User: What is the target?

Model: It is a diacylglycerol kinase family protein from Vibrio, possibly a single domain of it.

User: Here are the starting sequences.

Target: MKKIRAILNGKKAGNPELRDAIMKMRDRGVDVQVRVTWESQDMPRLVKEAVTDGIERIVVAGGDGTVNEAASALIHIDHESRPELAIIPLGTANDFATAN

Nanobody binder: QVQLVESGGGVVQPGRSLRLSCAASGSIDNILVLGWYRQAPGKQRELVASIFVPLGAKNYADSVKGRFTISRDNSKNTMYLQMNSLKPEDTAVYYCYAWGPRRLGNIYIASDDYWGQGTQVTVSS

Modelled complex:
Amino acid sequence: MKKIRAILNGKKAGNPELRDAIMKMRDRGVDVQVRVTWESQDMPRLVKEAVTDGIERIVVAGGDGTVNEAASALIHIDHESRPELAIIPLGTANDFATAN
Amino acid sequence: QVQLVESGGGVVQPGRSLRLSCAASGSIDNILVLGWYRQAPGKQRELVASIFVPLGAKNYADSVKGRFTISRDNSKNTMYLQMNSLKPEDTAVYYCYAWGPRRLGNIYIASDDYWGQGTQVTVSS
Repeated sequence: MKKIRAILNGKKAGNPELRDAIMKMRDRGVDVQVRVTWESQDMPRLVKEAVTDGIERIVVAGGDGTVNEAASALIHIDHESRPELAIIPLGTANDFATAN
Repeated sequence: QVQLVESGGGVVQPGRSLRLSCAASGSIDNILVLGWYRQAPGKQRELVASIFVPLGAKNYADSVKGRFTISRDNSKNTMYLQMNSLKPEDTAVYYCYAWGPRRLGNIYIASDDYWGQGTQVTVSS
């Protein structure tokens, strides 16, 4: 199974739907870890950390602004080393847990 | 499956302009990033310009800012790179590039890189 890192905005980190989805994945034995952004430049830093840690899929939940931050950080990573980017629209966290 | 076809490369004198085109076809819904890379002989492939498709946000390498313009015609699924004030240092093979998309149910995964075959741009006297 892929190593998964969810990088969540601080407002989303308290979202019970997302938390429940992550717990379901962990109950199924999926290696999913969570990180939270608080301030500017956290997304580039956390993306670099995920690459260094051998994470295969980064998961973000949010609108186009959050996705733009993650994609902008990832496009600078060499394509051979770049994790996949999974994007969860709000209200679809159950689909994410099932797909992973 | 995304297919990318570049055109517009050639040999030009310093200070002149070229416009590269990239036609995208296939499963092009939900492409996340479109862009141009280039590779000069003996150098690593580098990002020249990109568009984050959902917002239209553009990014440029420092070496081309103010000289190159990336643009997109949404109705034709075609991307362009207008290259003005060309310098010998711009000599390279230019590649059209797309990143994304694969959908799994209601989630969107940008996991695939797509590359064109490349078009040669040579700037010389």

Where is the site?

Model: It covers the target's helical residues between D64 and H79, the loop residue R82, the strand from E84 to I88, and a helix carrying F96. Numbering is sequential along each chain, not an antibody scheme. All structures and outcomes here are computed predictions, with no binding measured.

User: What does the replacement Y97N do in the binder's CDR3?

Model: It ranks about the same, so the start remains the running best. Tyrosine packs against target I75 and hydrogen-bonds to R82, while asparagine only grazes H79. The contacts don't explain why that loss is tolerated.

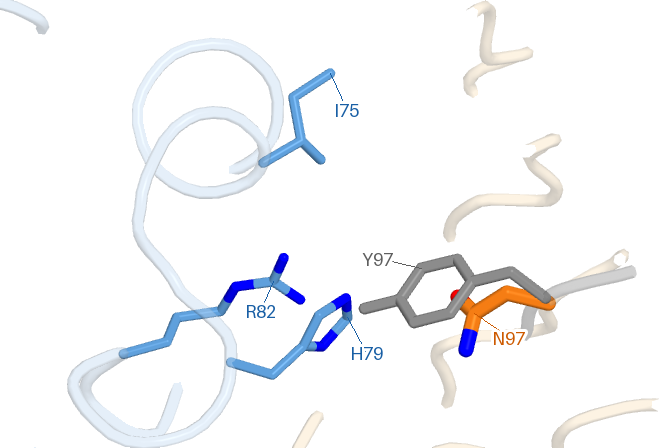
Y97N near target I75, H79 and R82, with the old side chain gray, the new one orange and target residues blue. In every panel, a dashed line is a polar contact in that particular model; the text follows the consensus of the predictions, so the two can differ.

User: What about V33F in CDR1, with Y108R and S111Y in CDR3?

Model: That ranks far lower and is dropped. Originally V33 meets target I75, Y108 pairs its backbone with I87, and S111 lies against E84. Afterwards the binder has no reliable placement, and no single replacement can be blamed.

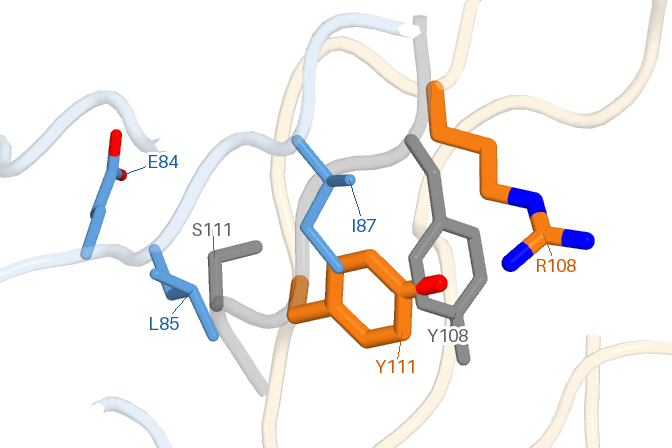
Y108R and S111Y with target E84, L85 and I87.

User: And F52V in CDR2?

Model: It ranks higher and becomes the running best. Phenylalanine contacts target V67, N68 and A71; valine keeps N68 and A71 and trades V67 for S72. A compact hydrophobic side chain probably fits this helix face more easily.

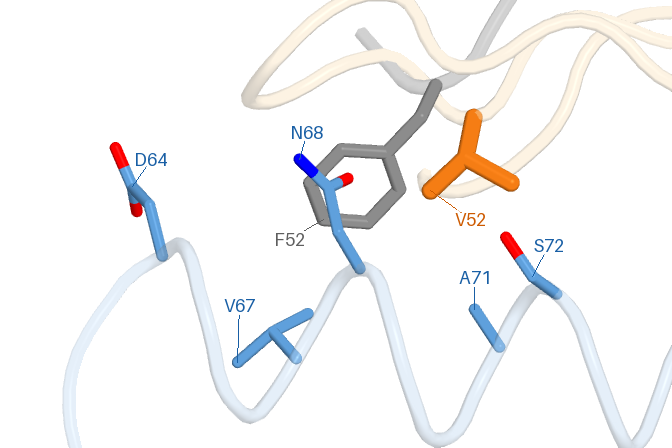
F52V beside target D64, V67, N68, A71 and S72.

User: What if CDR2 takes L55S, A57E and N59P?

Model: The design ranks far lower, and all three are discarded. L55 packs against target D64 and N68, with a backbone hydrogen bond to N68, which serine merely brushes. Proline loosens the contact with target H76, and position 57 stays marginal at S72. Losing grip along the helix is a plausible cause.

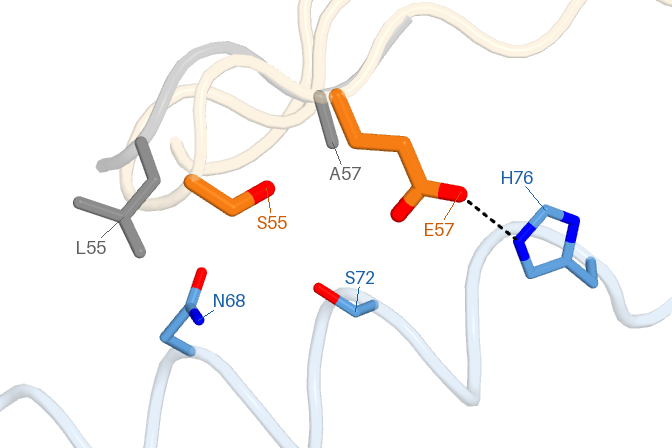
L55S and A57E near target N68, S72 and H76, with the old binder overlaid on the new pose.

User: How does a step combining L32F in CDR1, S50D in CDR2 and I107V in CDR3 fare?

Model: The ranking is essentially unchanged, so the running best stands. Position 32 moves from target A71 to V67, L85 and I87, and aspartate adds a hydrogen bond to H76. Valine, however, gives up isoleucine's packing against target F96. Gains and losses may cancel.

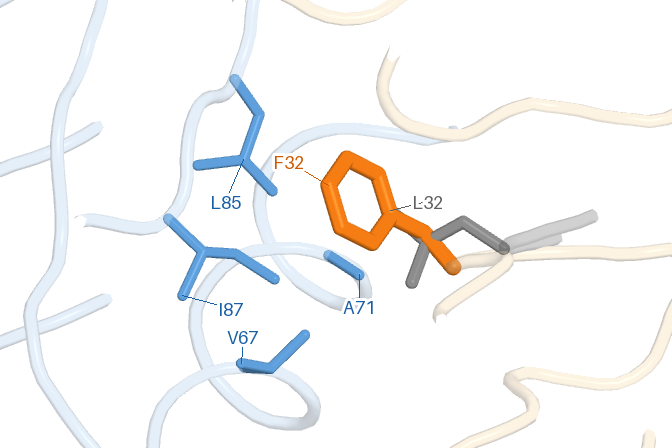
L32F among target V67, A71, L85 and I87.

User: What about I107F, I109D and S111H, all in CDR3?

Model: Together they rank lower and are set aside. Phenylalanine extends from target F96 to D95 and A99, and histidine keeps the E84 contact. Aspartate exchanges isoleucine's packing on target E84 and A86 for a salt bridge with R57, but sits near the negative E84. That repulsion could outweigh the gains.

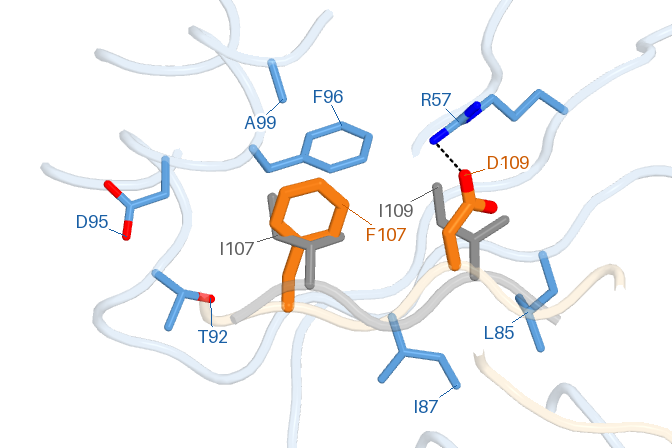
I107F and I109D with target R57, L85, I87, T92, D95, F96 and A99.

User: What does V33Y do alone?

Model: It ranks lower, so valine stays. Both side chains meet target I75, but with tyrosine, binder L47 loses I75 and binder Y37 loses its hydrogen bond to R82. The ring may crowd its neighbours, though the L32F combination loses those contacts without penalty.

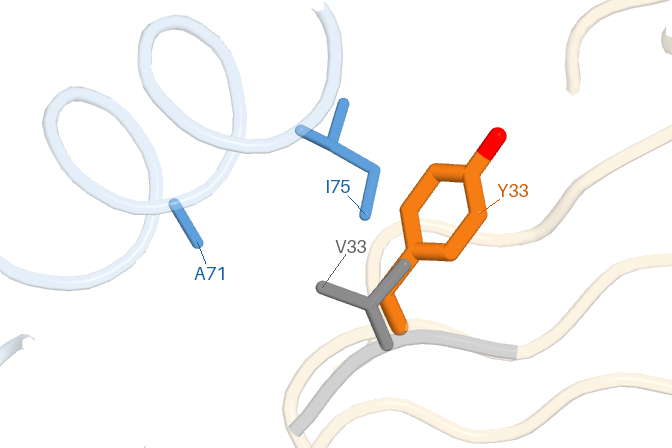
V33Y beside target A71 and I75.

User: And S50E?

Model: This also ranks lower and is not kept. Serine skims target I75, whereas glutamate hydrogen-bonds to H76, and the surrounding contacts shift as with V33Y. Aspartate makes that bond too, without an overall gain, so the bond alone seems to offer little.

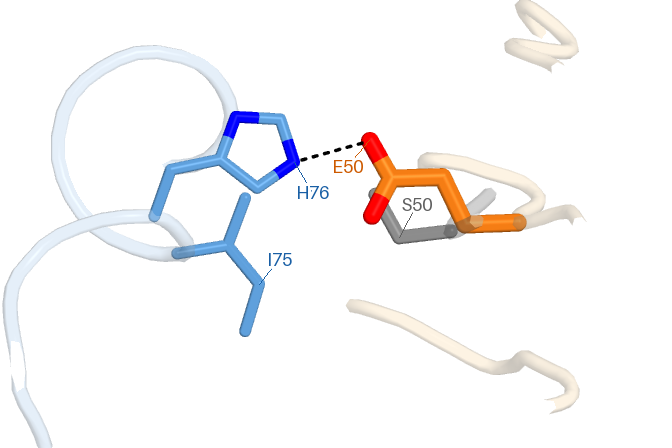
S50E near target I75 and H76.

User: What happens with N59R in CDR2?

Model: The design ranks lower, and asparagine is retained. Either residue rests against target H76, so the added length and charge find no new partner. Binder V52 loses target A71, but the contacts offer no clear explanation.

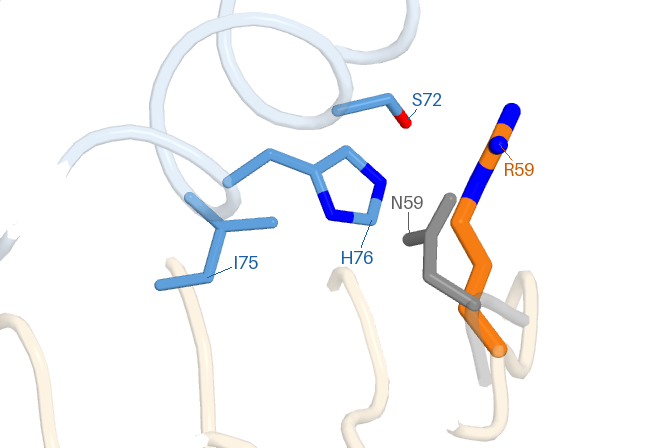
N59R with target S72, I75 and H76.

User: What about Y97G?

Model: Glycine ranks lower, so tyrosine remains. Its hydrogen bond to target R82 disappears, and binder Y37 and W115 lose R82 and H79 respectively. Since asparagine is tolerated in the starting design, the cost may come from removing the side chain entirely and loosening this region.

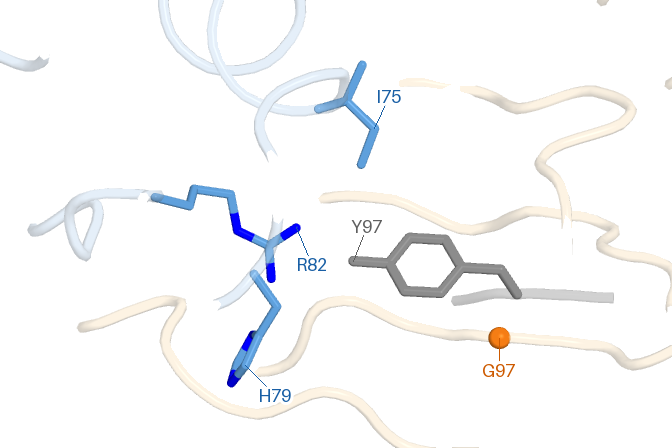
Y97G near target I75, H79 and R82.

User: How about L32G in CDR1, with P54M and L55V in CDR2?

Model: This step ranks lower and is dropped. Glycine abandons target A71, and methionine contacts I87 where proline met D64. Valine at 55 keeps target D64 and adds V67, but loses leucine's packing and backbone bond with N68. Weaker helix contact may be responsible, though the replacements cannot be separated.

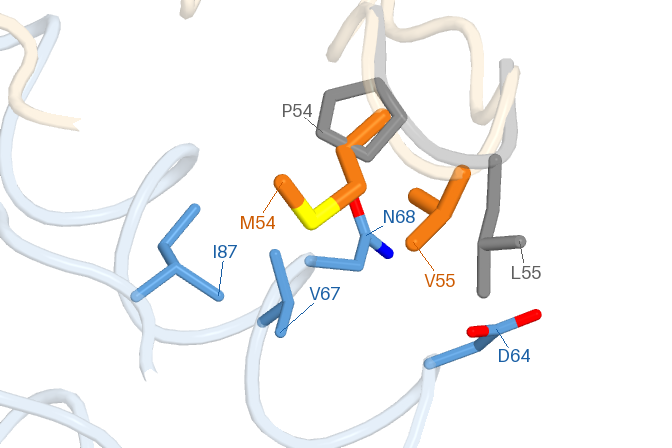
L55V and P54M with target D64, V67, N68 and I87, the old binder superimposed on the new pose.

User: And P54V and A57T in CDR2, with N106G in CDR3?

Model: These rank higher, and all three enter the running best. Valine keeps proline's contact with target D64 and adds V67 and N68. Threonine's hydroxyl suits the amide of target N68 and a hydrogen bond forms, where alanine only brushed S72. Glycine gives up target T92. Closer helix coverage probably helps, but credit belongs to the set.

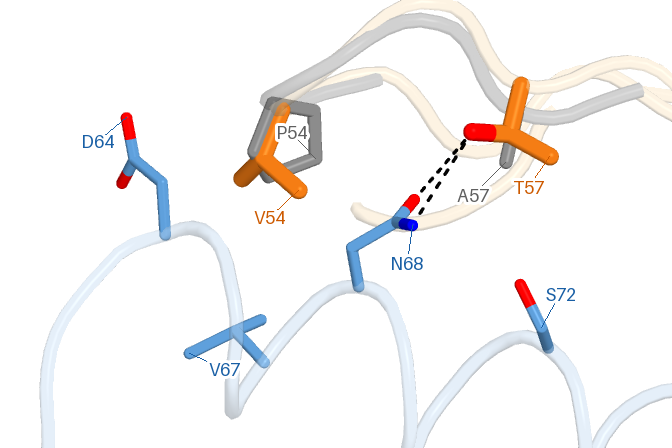
P54V and A57T beside target D64, V67, N68 and S72.

User: What follows from T57I in CDR2, with Y97W and S111D in CDR3?

Model: The result ranks far lower and is discarded. No dependable pose remains, where T57 had bonded to target N68, Y97 to R82, and S111 had touched E84. A lost hydroxyl, a bulkier ring or an acid beside E84 could each contribute.

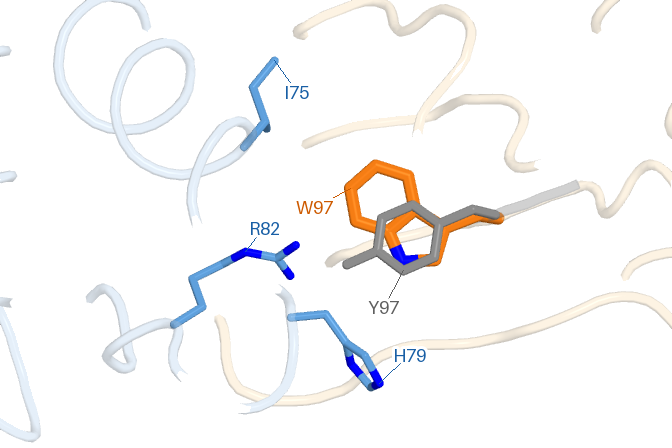
Y97W with target I75, H79 and R82.

User: What does Y97E do?

Model: It ranks lower, leaving tyrosine in place. Glutamate replaces the hydrogen bond to target R82 with a salt bridge and also bonds to H79. Those contacts look attractive and don't explain the result, although partly burying a charge can be costly.

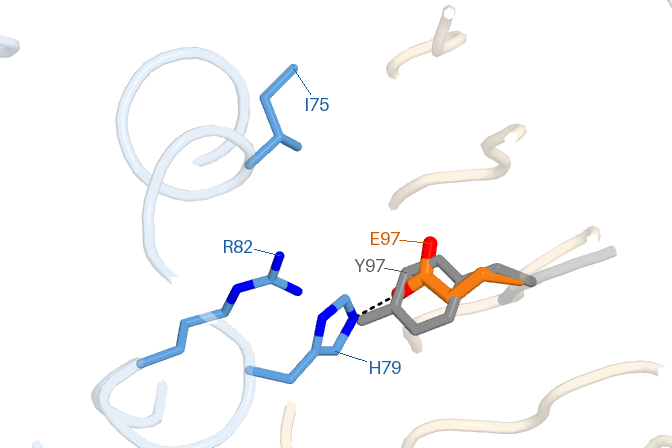
Y97E near target I75, H79 and R82.

User: What about L32F in CDR1, with Y108W and I109W in CDR3?

Model: The combination ranks lower and is not carried forward. Phenylalanine leaves target A71 for L85 and I87. W109 reaches target R57, F96 and N100 instead of E84 and A86, while position 108 loses its backbone bond to I87. The large rings may disrupt pairing with the target strand.

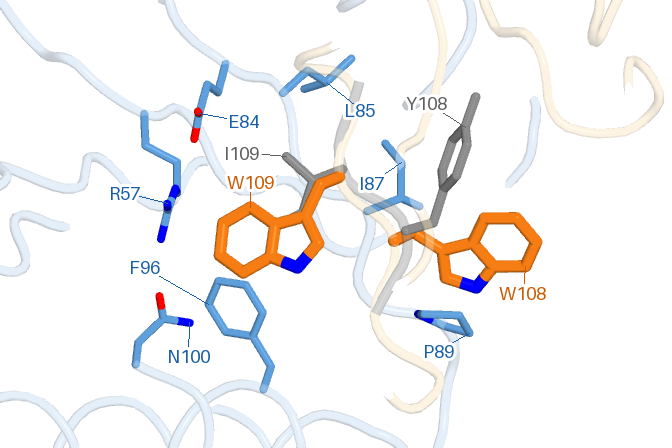
I109W and Y108W with target R57, E84, L85, I87, P89, F96 and N100.

User: And P101K, L104V and D113Y in CDR3?

Model: This set ranks higher and becomes the running best. Tyrosine gives up aspartate's salt bridge with target R82 to pack against H79, which binder Y97 now also packs against and bonds to. K101 only grazes target I87, and position 104 stays peripheral near A99. Aromatic packing around the histidine is a plausible benefit, though D113Y is not isolated.

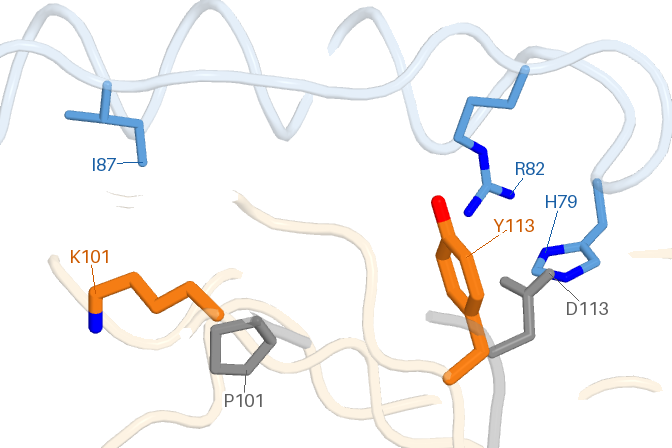
D113Y and P101K with target H79, R82 and I87.

User: How do Y97F, W99F and I109V fare in CDR3?

Model: They rank far lower and are dropped. Without its hydroxyl, position 97 loses its hydrogen bonds to target H79 and R82 and touches I75 instead. F99 holds none of tryptophan's contacts with target L74, I75 and R82, and V109 shifts from A86 to R57 and E84. These modest trims together appear to strip out central contacts.

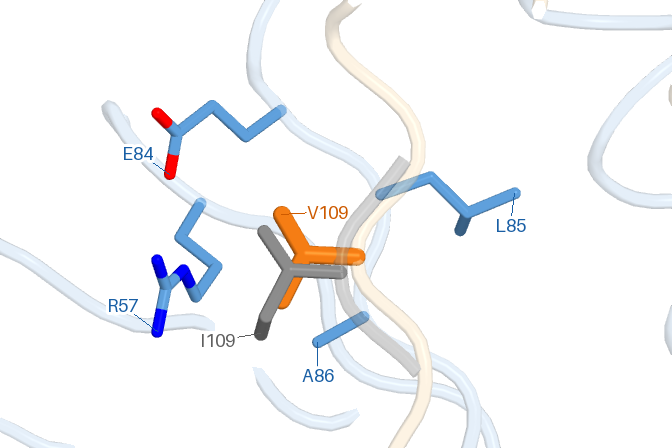
I109V beside target R57, E84, L85 and A86.

User: What about S111N in CDR3?

Model: It ranks about level, so serine stays. Asparagine keeps the packing against target E84 and adds a hydrogen bond, which may gain little over bonding to water.

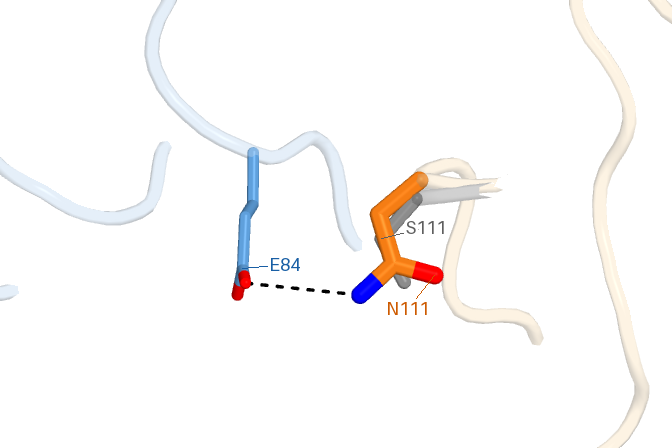
S111N beside target E84.

User: Which design is best overall?

Model: The one carrying F52V, P54V, A57T, P101K, L104V, N106G and D113Y. It ranks far higher than the start, with a confidently predicted interface.

Final sequence: QVQLVESGGGVVQPGRSLRLSCAASGSIDNILVLGWYRQAPGKQRELVASIVVVLGTKNYADSVKGRFTISRDNSKNTMYLQMNSLKPEDTAVYYCYAWGKRRVGGIYIASDYYWGQGTQVTVSS

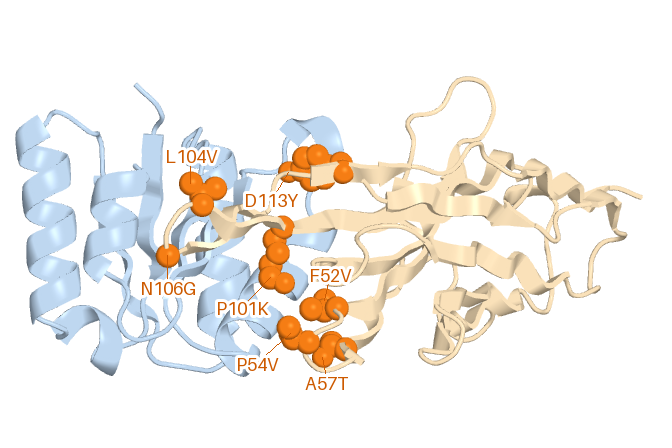
The whole final complex, with the target pale blue, the binder pale orange and side chains that differ from the start as orange spheres.

User: What does this target want from a binder?

Model: Along the target's D64 to S72 helix face, the predictions favor compact hydrophobic side chains at binder positions 52 and 54, leucine at 55, and threonine at 57 bonding to N68. Only valine at 52 shows its benefit in isolation.

Around target I75, H79 and R82, they favor a small hydrophobic residue at binder position 33 and an aromatic cluster of Y97, W99, Y113 and W115, with Y97 and Y37 supplying hydrogen bonds. Along the target strand, they favor backbone pairing from binder Y108 and A110 to I87 and L85, isoleucines at 107 and 109, and a small neutral polar residue at 111.

They disfavor bulky rings at binder position 33, glutamate at 50 or 97, arginine at 59 and glycine at 97. On evidence from combined replacements only, also avoid acids near target E84, tryptophans at binder 108 and 109, and shrinking binder L55 or W99. An extra hydrogen bond or salt bridge does not by itself improve the predicted ranking.